# Reading a binder interface on TssJ, one mutation at a time

Start with a lysine. It lies in a loop of the target, offering a long greasy chain that ends in a positive charge, so a binder can approach it with an aromatic ring, an acid, or both. The target is TssJ from Pseudomonas, a lipoprotein of the type VI secretion system, which bacteria use to inject toxins into other cells.

Target, TssJ: DTGDMNALSLPTLVRVYQTRDSKAIERASYEDLLGDDDQLLGAALLDKRSVLVKPEEGAQLNVPLVKDAQFVTVVALFRSPDKDMNTWRLTLTHDDLDPDRARVIELGDNRLVLRPLAKD

Starting binder: NNLLLYIYQPKGTYNSPEIVIKEMERMVKKGKIDEELVQIIETFYDFAQEEGFEEEIEWVKRFVKENGLKKVKLKN

Computed backbone of the complex, before any changes:
């Protein structure tokens, strides 16, 4: 907490895209995705889910993994996203997923971070 | 196979009510009136109640009534 500027934590709207490839979404600006993302992503878009997450809480997403999905991209609609580092989005592949364990994504400091699984 | 994610927000994340309100309006306009919309509305409302955001509380009540969103449960 950096004084009064961080006194108010607000809910964050999160979108989860399943796509055939990652090119269209990686080329998209933050503003492109705020607009008509369905049209922008076109045929690459296989599934889109939205969830609102309150501060100091979590939300579970448990949806079918679409047959042709090769990438899962998580986008947090931060008020002031870091557009240089693009930490408002995070793309996962099949190797990042686990069929039996929910992968944990943390939203903090205007970035998305995939929490590591406990591994050797 | 299912996609299993847990999305956690620690303190200090910035968003704005306008972004969430626009999303709710867009979803209704597109006819996407489903469990995702219910989750968004109820979560926004709960937060507004916790923080005392009176204008947002009343906006949600009108939004639910005007759009006939019967699945949405707004607690006092």
């Amino acid at each position: 907490d950096t004084g009064d500027m961080n006194a108010l934590s607000l809910p964050t709207l999160v979108r989860v895209y399943q796509t055939r490839d990652s090119k269209a979404i990686e080329r998209a600006s933050y503003e492109d995705l705020l607009g008509d993302d369905d049209q922008l992503l076109g045929a690459a878009l296989l599934d889109k889910r939205s969830v609102l997450v309150k501060p100091e809480e979590g939300a579970q997403l448990n949806v079918p993994l679409v047959k042709d999905a090769q990438f899962v991209t998580v986008v947090a609609l931060f008020r002031s996203p870091d557009k240089d580092m693009n930490t408002w989005r995070l793309t996962l592949t099949h190797d990042d997923l686990d069929p039996d364990r929910a992968r944990v994504i943390e939203l903090g400091d205007n970035r998305l971070v995939l929490r590591p699984l406990a591994k050797d | 196979n299912n996609l299993l994610l847990y999305i956690y927000q620690p303190k200090g994340t910035y968003n704005s009510p306008e972004i969430v309100i626009k999303e709710m309006e867009r979803m209704v306009k597109k006819g996407k009136i489903d469990e995702e919309l219910v989750q968004i509305i109820e979560t926004f409302y709960d937060f507004a109640q916790e923080e005392g955001f009176e204008e947002e509380i009343e906006w949600v009540k009108r939004f639910v009534k005007e759009n006939g969103l019967k699945k949405v449960k707004l607690k006092n």

That lysine is K54. In the starting design, the binder's Q9, T43, F47 and E50 gather around it. Strand 1 of the binder lies between two target strands, and helices 1 and 2 cover the neighbouring surface.

Every structure and every change in binding described here is a model's output; nobody has measured them. A mutant becomes the new reference only if it is predicted to beat the current one; otherwise its mutations are dropped.

## N2R/K11H

Q: At the start of strand 1, N2 hydrogen-bonds to the target's N62 and rests on V63. In a loop, K11 lies against E56. Is the N2R/K11H mutant a gain or a loss for binding?

A: Seemingly neither; the prediction is a wash. R2 keeps the N62 bond, adds one to that residue's backbone and reaches P64, while H11 loses E56 and makes only faint contacts. Perhaps the two changes offset each other.

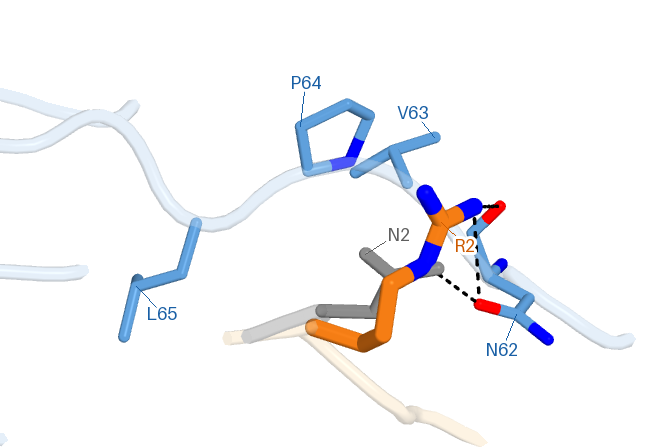
N2R, with the old side chain gray, the new one orange and target residues N62, V63, P64 and L65 blue. Each close-up shows one of several predicted models, with close polar atoms joined by dashes; the text goes by what most predictions agree on, which may be fewer bonds.

## F47L

Q: On helix 2, F47 covers the target's L10, P11, K54 and P55. What does F47L do to affinity for the target?

A: It is predicted to reduce it. L47 still meets L10, P11 and P55 but no longer K54. Leucine is smaller and has no aromatic ring, which probably leaves this patch less well covered.

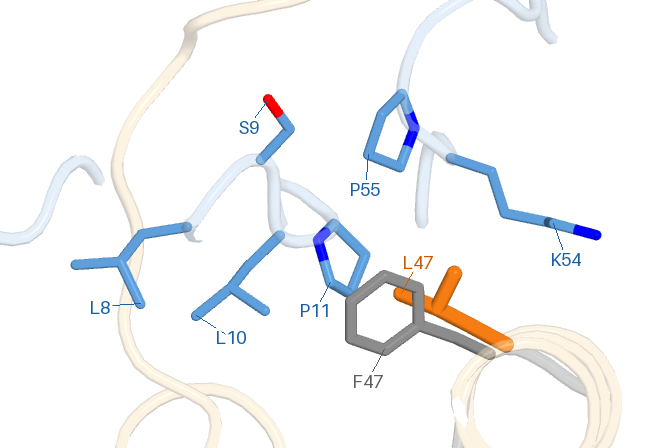
F47L beside target residues L8, S9, L10, P11, K54 and P55.

## Y14V

Q: Y14 sits in the loop before helix 1, and its one listed contact is a backbone-to-backbone hydrogen bond with the target's R79. Would ordering Y14V give a better binder than the reference?

A: No, an equivalent one, by prediction. The backbone bond disappears, and V14 only grazes N6, L8 and R79. The likely reading is that this tyrosine contributes little in this version of the design.

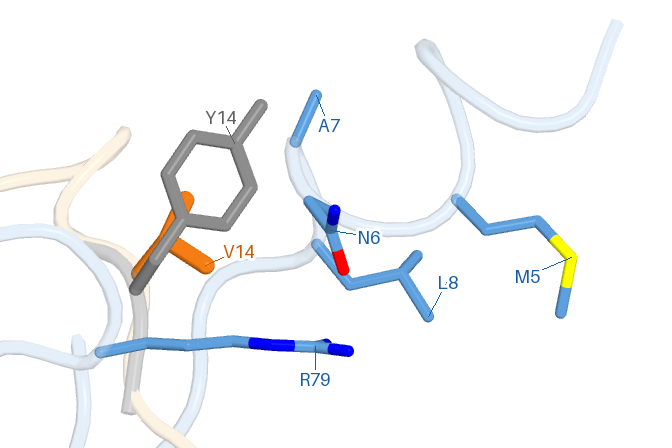
Y14V near target residues M5, N6, A7, L8 and R79.

## N1Y/I19V

Q: N1 pairs with the target's L65 through the backbone, and I19, on helix 1, rests on L77. Is N1Y/I19V bad news for binding?

A: Yes, predicted binding suffers. Yet Y1 keeps its pairing and adds L65, P99 and a hydrogen bond to H94, while V19 still meets L77. Elsewhere, N15 loses its bond to the backbone of P11. The contacts don't settle the cause, and the two mutations can't be separated.

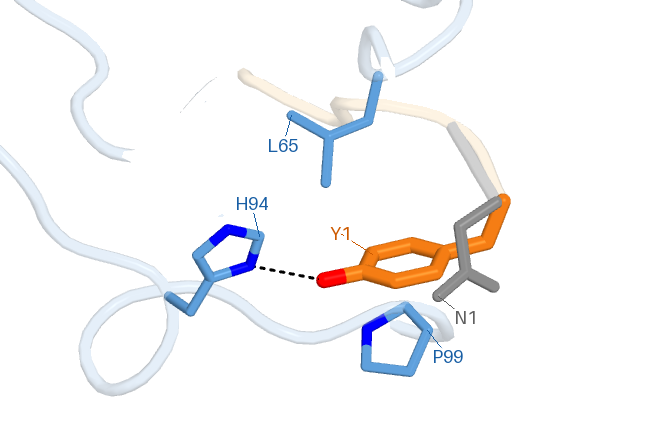
N1Y and target residues L65, H94 and P99.

## N1Q/Y8K

Q: N1 again pairs with L65. Y8, on strand 1, lies over the target's E56 and E57 and pairs through its backbone with I105 and L107. I need a binder at least as good as the reference: does N1Q/Y8K clear that bar?

A: No, it is predicted to fall short. Q1 keeps its pairing and touches L65. K8 keeps its backbone bonds but leaves both glutamates for V104, with R115 close by. Two positive charges near each other are a plausible cost, though the pair was tested together.

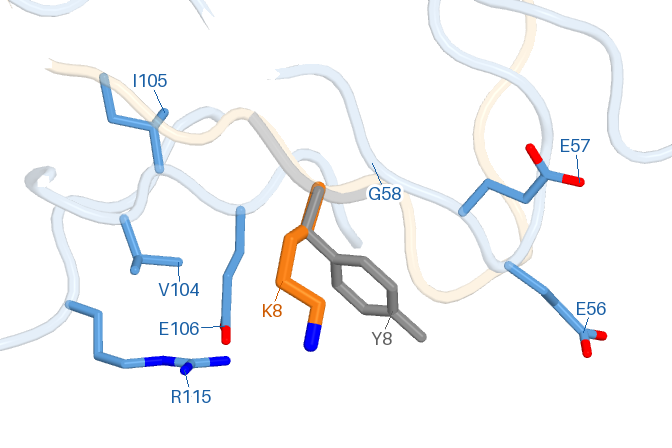
Y8K with target residues E56, E57, G58, V104, I105, E106 and R115.

## L4P/P10Q

Q: L4, on strand 1, touches the target's N62, D100, R101 and A102 and pairs with R103. P10, in the loop after the strand, rests on L107 and G108. Is L4P/P10Q a gain or a loss?

A: Seemingly a gain: the mutant is predicted to bind better, and both mutations enter the reference. P4 keeps the R103 pairing and meets P99 and A102. Q10 hydrogen-bonds to E106 and pairs with L107. N2 loses its contacts with N62 and V63. Glutamine's polar side chain may suit E106, but the credit can't be divided.

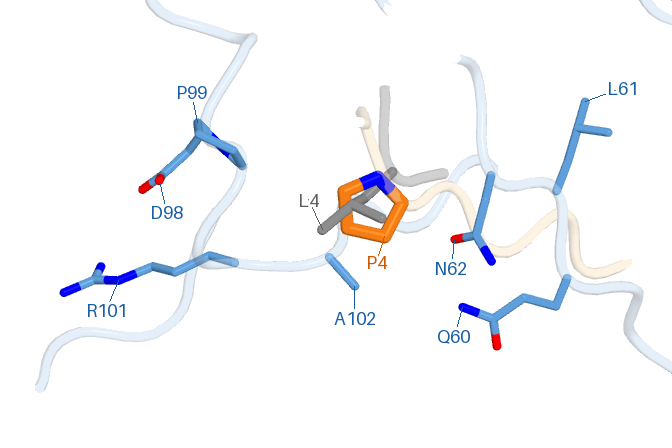
L4P and target residues Q60, L61, N62, D98, P99, R101 and A102.

## Y8F/K11L

Q: Y8 lies over E56 and E57, and K11 touches E56. What does Y8F/K11L, which removes a hydroxyl and a positive charge, do to affinity for the target?

A: It is predicted to reduce it. Both new residues keep the contacts listed for the old ones, so the contacts don't explain the loss. Nor can it be pinned on either mutation.

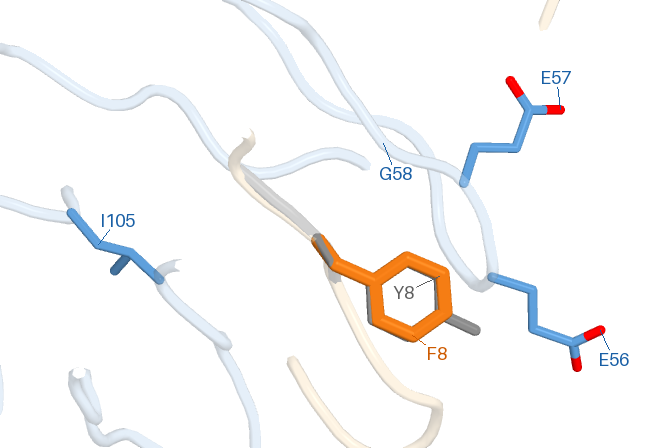
Y8F with target residues E56, E57, G58 and I105.

## N15Y/I19E

Q: N15, in the loop, hydrogen-bonds to the backbone of P11 and touches T12. I19 rests on the target's L34 and L77. Would ordering N15Y/I19E give a better binder?

A: No, a much worse one, by prediction. Y15 touches L10 and P11 but loses the hydrogen bond, and E19 keeps L34 but drops L77. A charged acid is a poor match for two leucines, which may be part of the trouble.

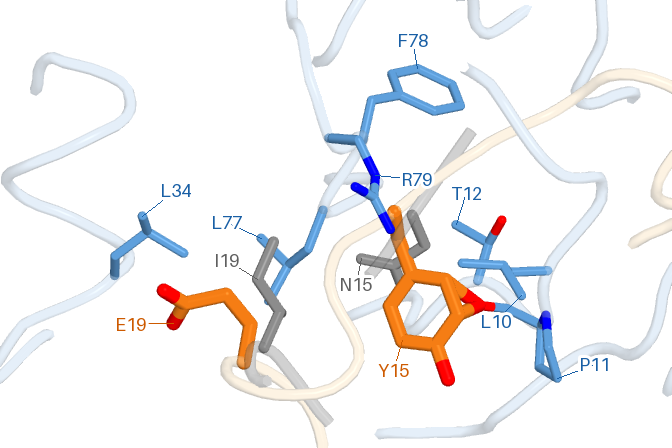
N15Y and I19E among target residues L10, P11, T12, L34, L77, F78 and R79.

## N1Q/E50R

Q: N1 pairs with L65. On helix 2, E50 forms a salt bridge with K54 while sitting near another acid, E57. Is N1Q/E50R, which reverses a charge, bad news for binding?

A: No, it's neutral news, by prediction. Q1 keeps the pairing. R50 now faces K54's like charge but bridges to E57, and the binder's own D46 picks up K54. The charges seem to rebalance.

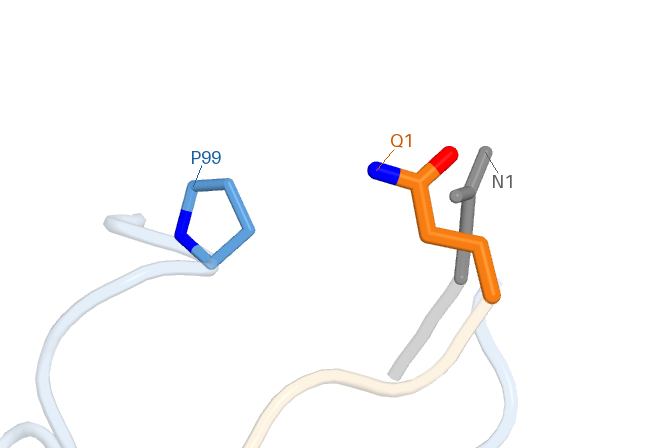
N1Q near target residue P99.

## Y6E

Q: In the middle of strand 1, Y6 covers the target's G58, A59 and V104, and its backbone pairs with R103 and I105. Does Y6E at least match the reference?

A: Yes, it is predicted to match it. E6 gives up G58 and A59, touches Q60 and V104, and keeps both backbone pairings. Those preserved pairings may matter more here than the aromatic ring.

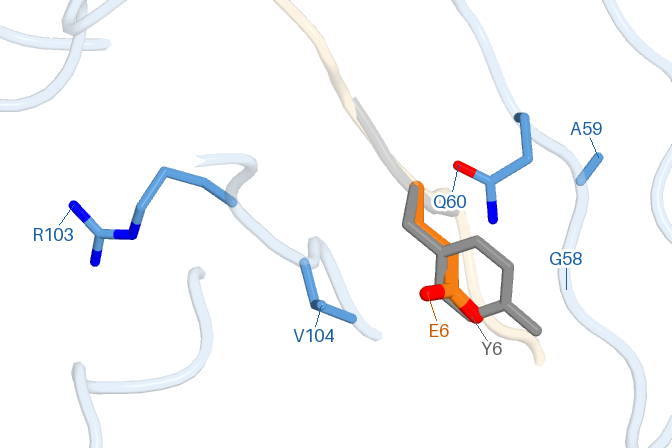
Y6E with target residues G58, A59, Q60, R103 and V104.

## Q39T

Q: Q39, on helix 2, rests on the target's V51 and hydrogen-bonds to the backbone of L52. Is the shorter Q39T a gain or a loss?

A: Seemingly a loss, by prediction. T39 has no steady contact with the target, and nearby I40 lets go of L13. Threonine is probably too short to reach what glutamine reached.

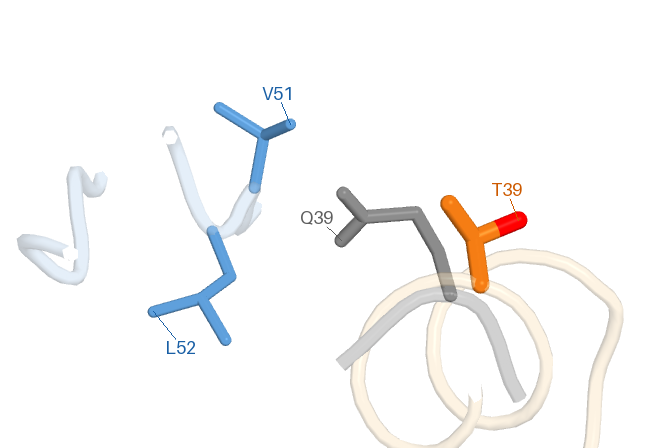
Q39T beside target residues V51 and L52.

## L5N/E36H

Q: L5, on strand 1, sits against the target's V16 and I105 and pairs with L61. E36, on helix 2, touches R49 and hydrogen-bonds to the backbone of S50. What does L5N/E36H do to affinity?

A: It is predicted to reduce it sharply. N5 keeps only its backbone pairing, while H36 holds on to both R49 and S50. A polar side chain among greasy neighbours is the likelier problem, though losing E36's negative charge may also count.

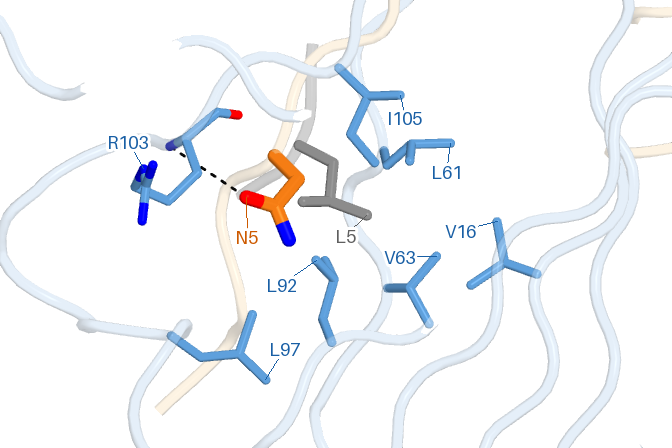
L5N among target residues V16, L61, V63, L92, L97, R103 and I105.

## E23V/Q39V

Q: E23, on helix 1, touches the target's L13 and forms a salt bridge with R15. Q39 holds V51 and the backbone of L52. Would E23V/Q39V make a better binder?

A: No, a worse one, by prediction. V23 keeps L13 but can't bridge to R15, and V39 has no steady contact. Q39T lost the same contacts and also fared worse, so position 39 probably contributes; E23V's share remains unknown.

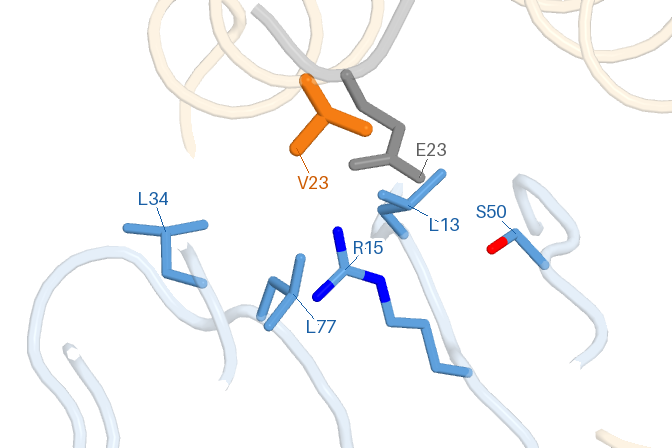
E23V with target residues L13, R15, L34, S50 and L77.

## I40K/E50D

Q: I40, on helix 2, rests on the target's L13 and L52, and E50 bridges to K54. Is I40K/E50D bad news?

A: Yes, predicted binding suffers, even though K40 keeps both leucines and gains hydrogen bonds to S50, and D50 keeps its salt bridge. The new contacts don't explain the result; putting a charge beside leucines may cost more than those bonds return.

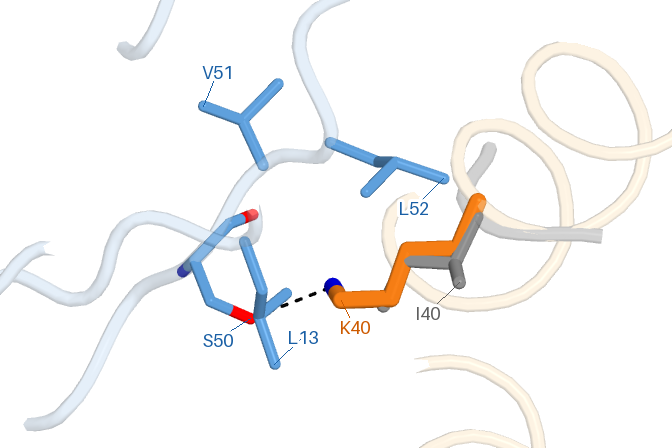
I40K and target residues L13, S50, V51 and L52.

## E51Q

Q: E51, near the end of helix 2, just brushes the target's L8. Does E51Q, which removes its charge, clear the reference's bar?

A: Yes, it is predicted to match it. Q51 brushes L8 just as lightly. With no charged partner listed, the lost charge probably has little to act on.

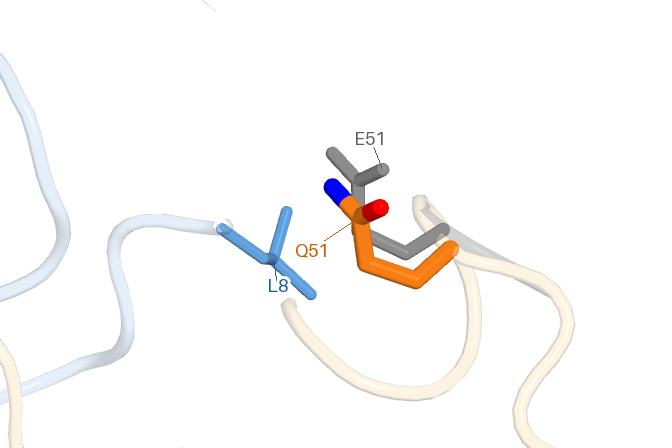
E51Q near target residue L8.

## S16F/E36N

Q: S16, in the loop, touches the target's R79. E36 touches R49 and bonds to the backbone of S50. Is S16F/E36N a gain or a loss?

A: Seemingly a heavy loss, by prediction. F16 still meets R79, but N36 retains only faint contact with R49, S50 and L61. Asparagine is shorter and uncharged, a likely handicap beside an arginine, though S16F may share the blame.

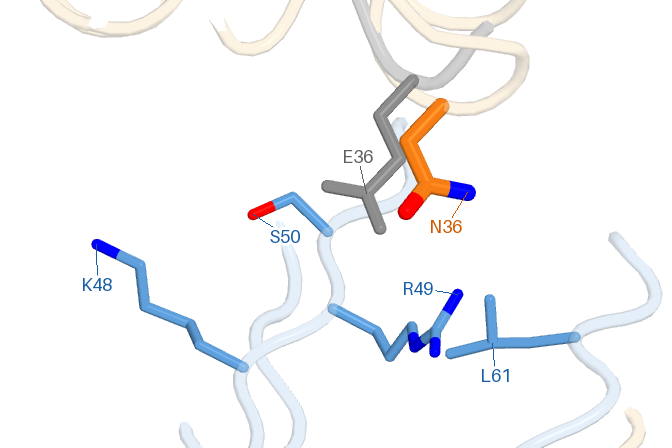
E36N with target residues K48, R49, S50 and L61.

## N15G

Q: N15 hydrogen-bonds to the backbone of P11 and touches T12. What does N15G, which removes the side chain altogether, do to affinity?

A: It is predicted to raise it, and N15G joins the reference. The old side-chain bond goes, but G15's backbone now bonds to T12 and pairs with L10. Y14 gains contact with R79, and F47 with L8. Without a side chain, the loop may simply fit closer.

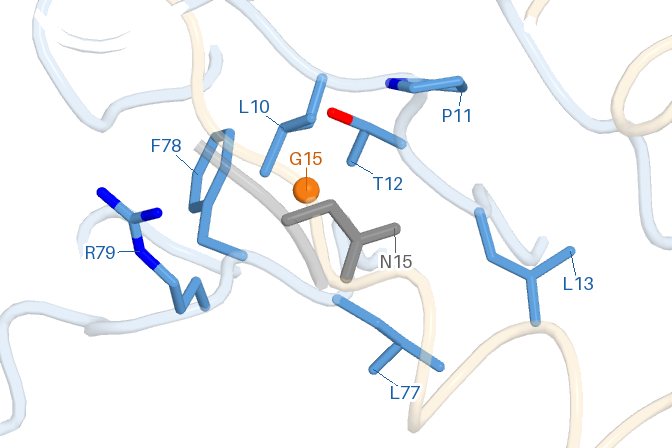
N15G among target residues L10, P11, T12, L13, L77, F78 and R79.

## Q10K

Q: Q10 hydrogen-bonds to E106, pairs with L107 and touches G108. Would ordering Q10K give a better binder?

A: No, an equivalent one, by prediction, so Q10 stays. K10 loses E106 but keeps the L107 pairing and forms a salt bridge with D109. One polar contact seems to replace another.

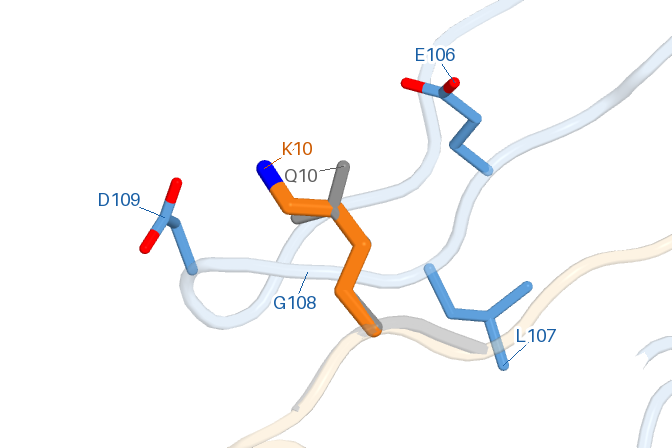
Q10K with target residues E106, L107, G108 and D109.

## What this target wants from a binder

The overall best is the N15G mutant, which carries L4P/P10Q as well. It is predicted to bind far better than the starting design.

Final binder: NNLPLYIYQQKGTYGSPEIVIKEMERMVKKGKIDEELVQIIETFYDFAQEEGFEEEIEWVKRFVKENGLKKVKLKN

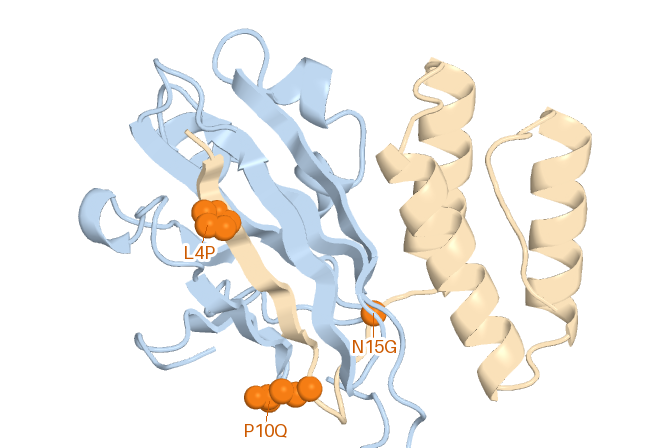
The whole final complex, target pale blue and binder pale orange, with the side chains that differ from the start as orange spheres.

The predictions favor a strand that pairs by its backbone with target residues 59 to 65 and 103 to 107. Along it, position 5 seems to want a greasy side chain, position 6 tolerates a tyrosine or a glutamate, and position 8 probably suits tyrosine, though both of its replacements came with other mutations.

On the helices, the clearest single-mutation evidence is for phenylalanine at 47, over L10, P11, K54 and P55, and glutamine at 39, reaching V51 and the backbone of L52. Glutamate at 36, facing R49, and greasy residues at 19 and 40 look worth keeping, with less certainty because their changes were paired. Position 50 can apparently swap charge when a neighbouring acid takes over K54.

In the loops, glycine at 15 is favored, while position 10 accepts glutamine or lysine. What to avoid, as far as these predictions go, is a charge beside L13, L34, L52 or L77, a polar side chain facing V16 and I105, and a short residue where a longer one reaches the target's backbone.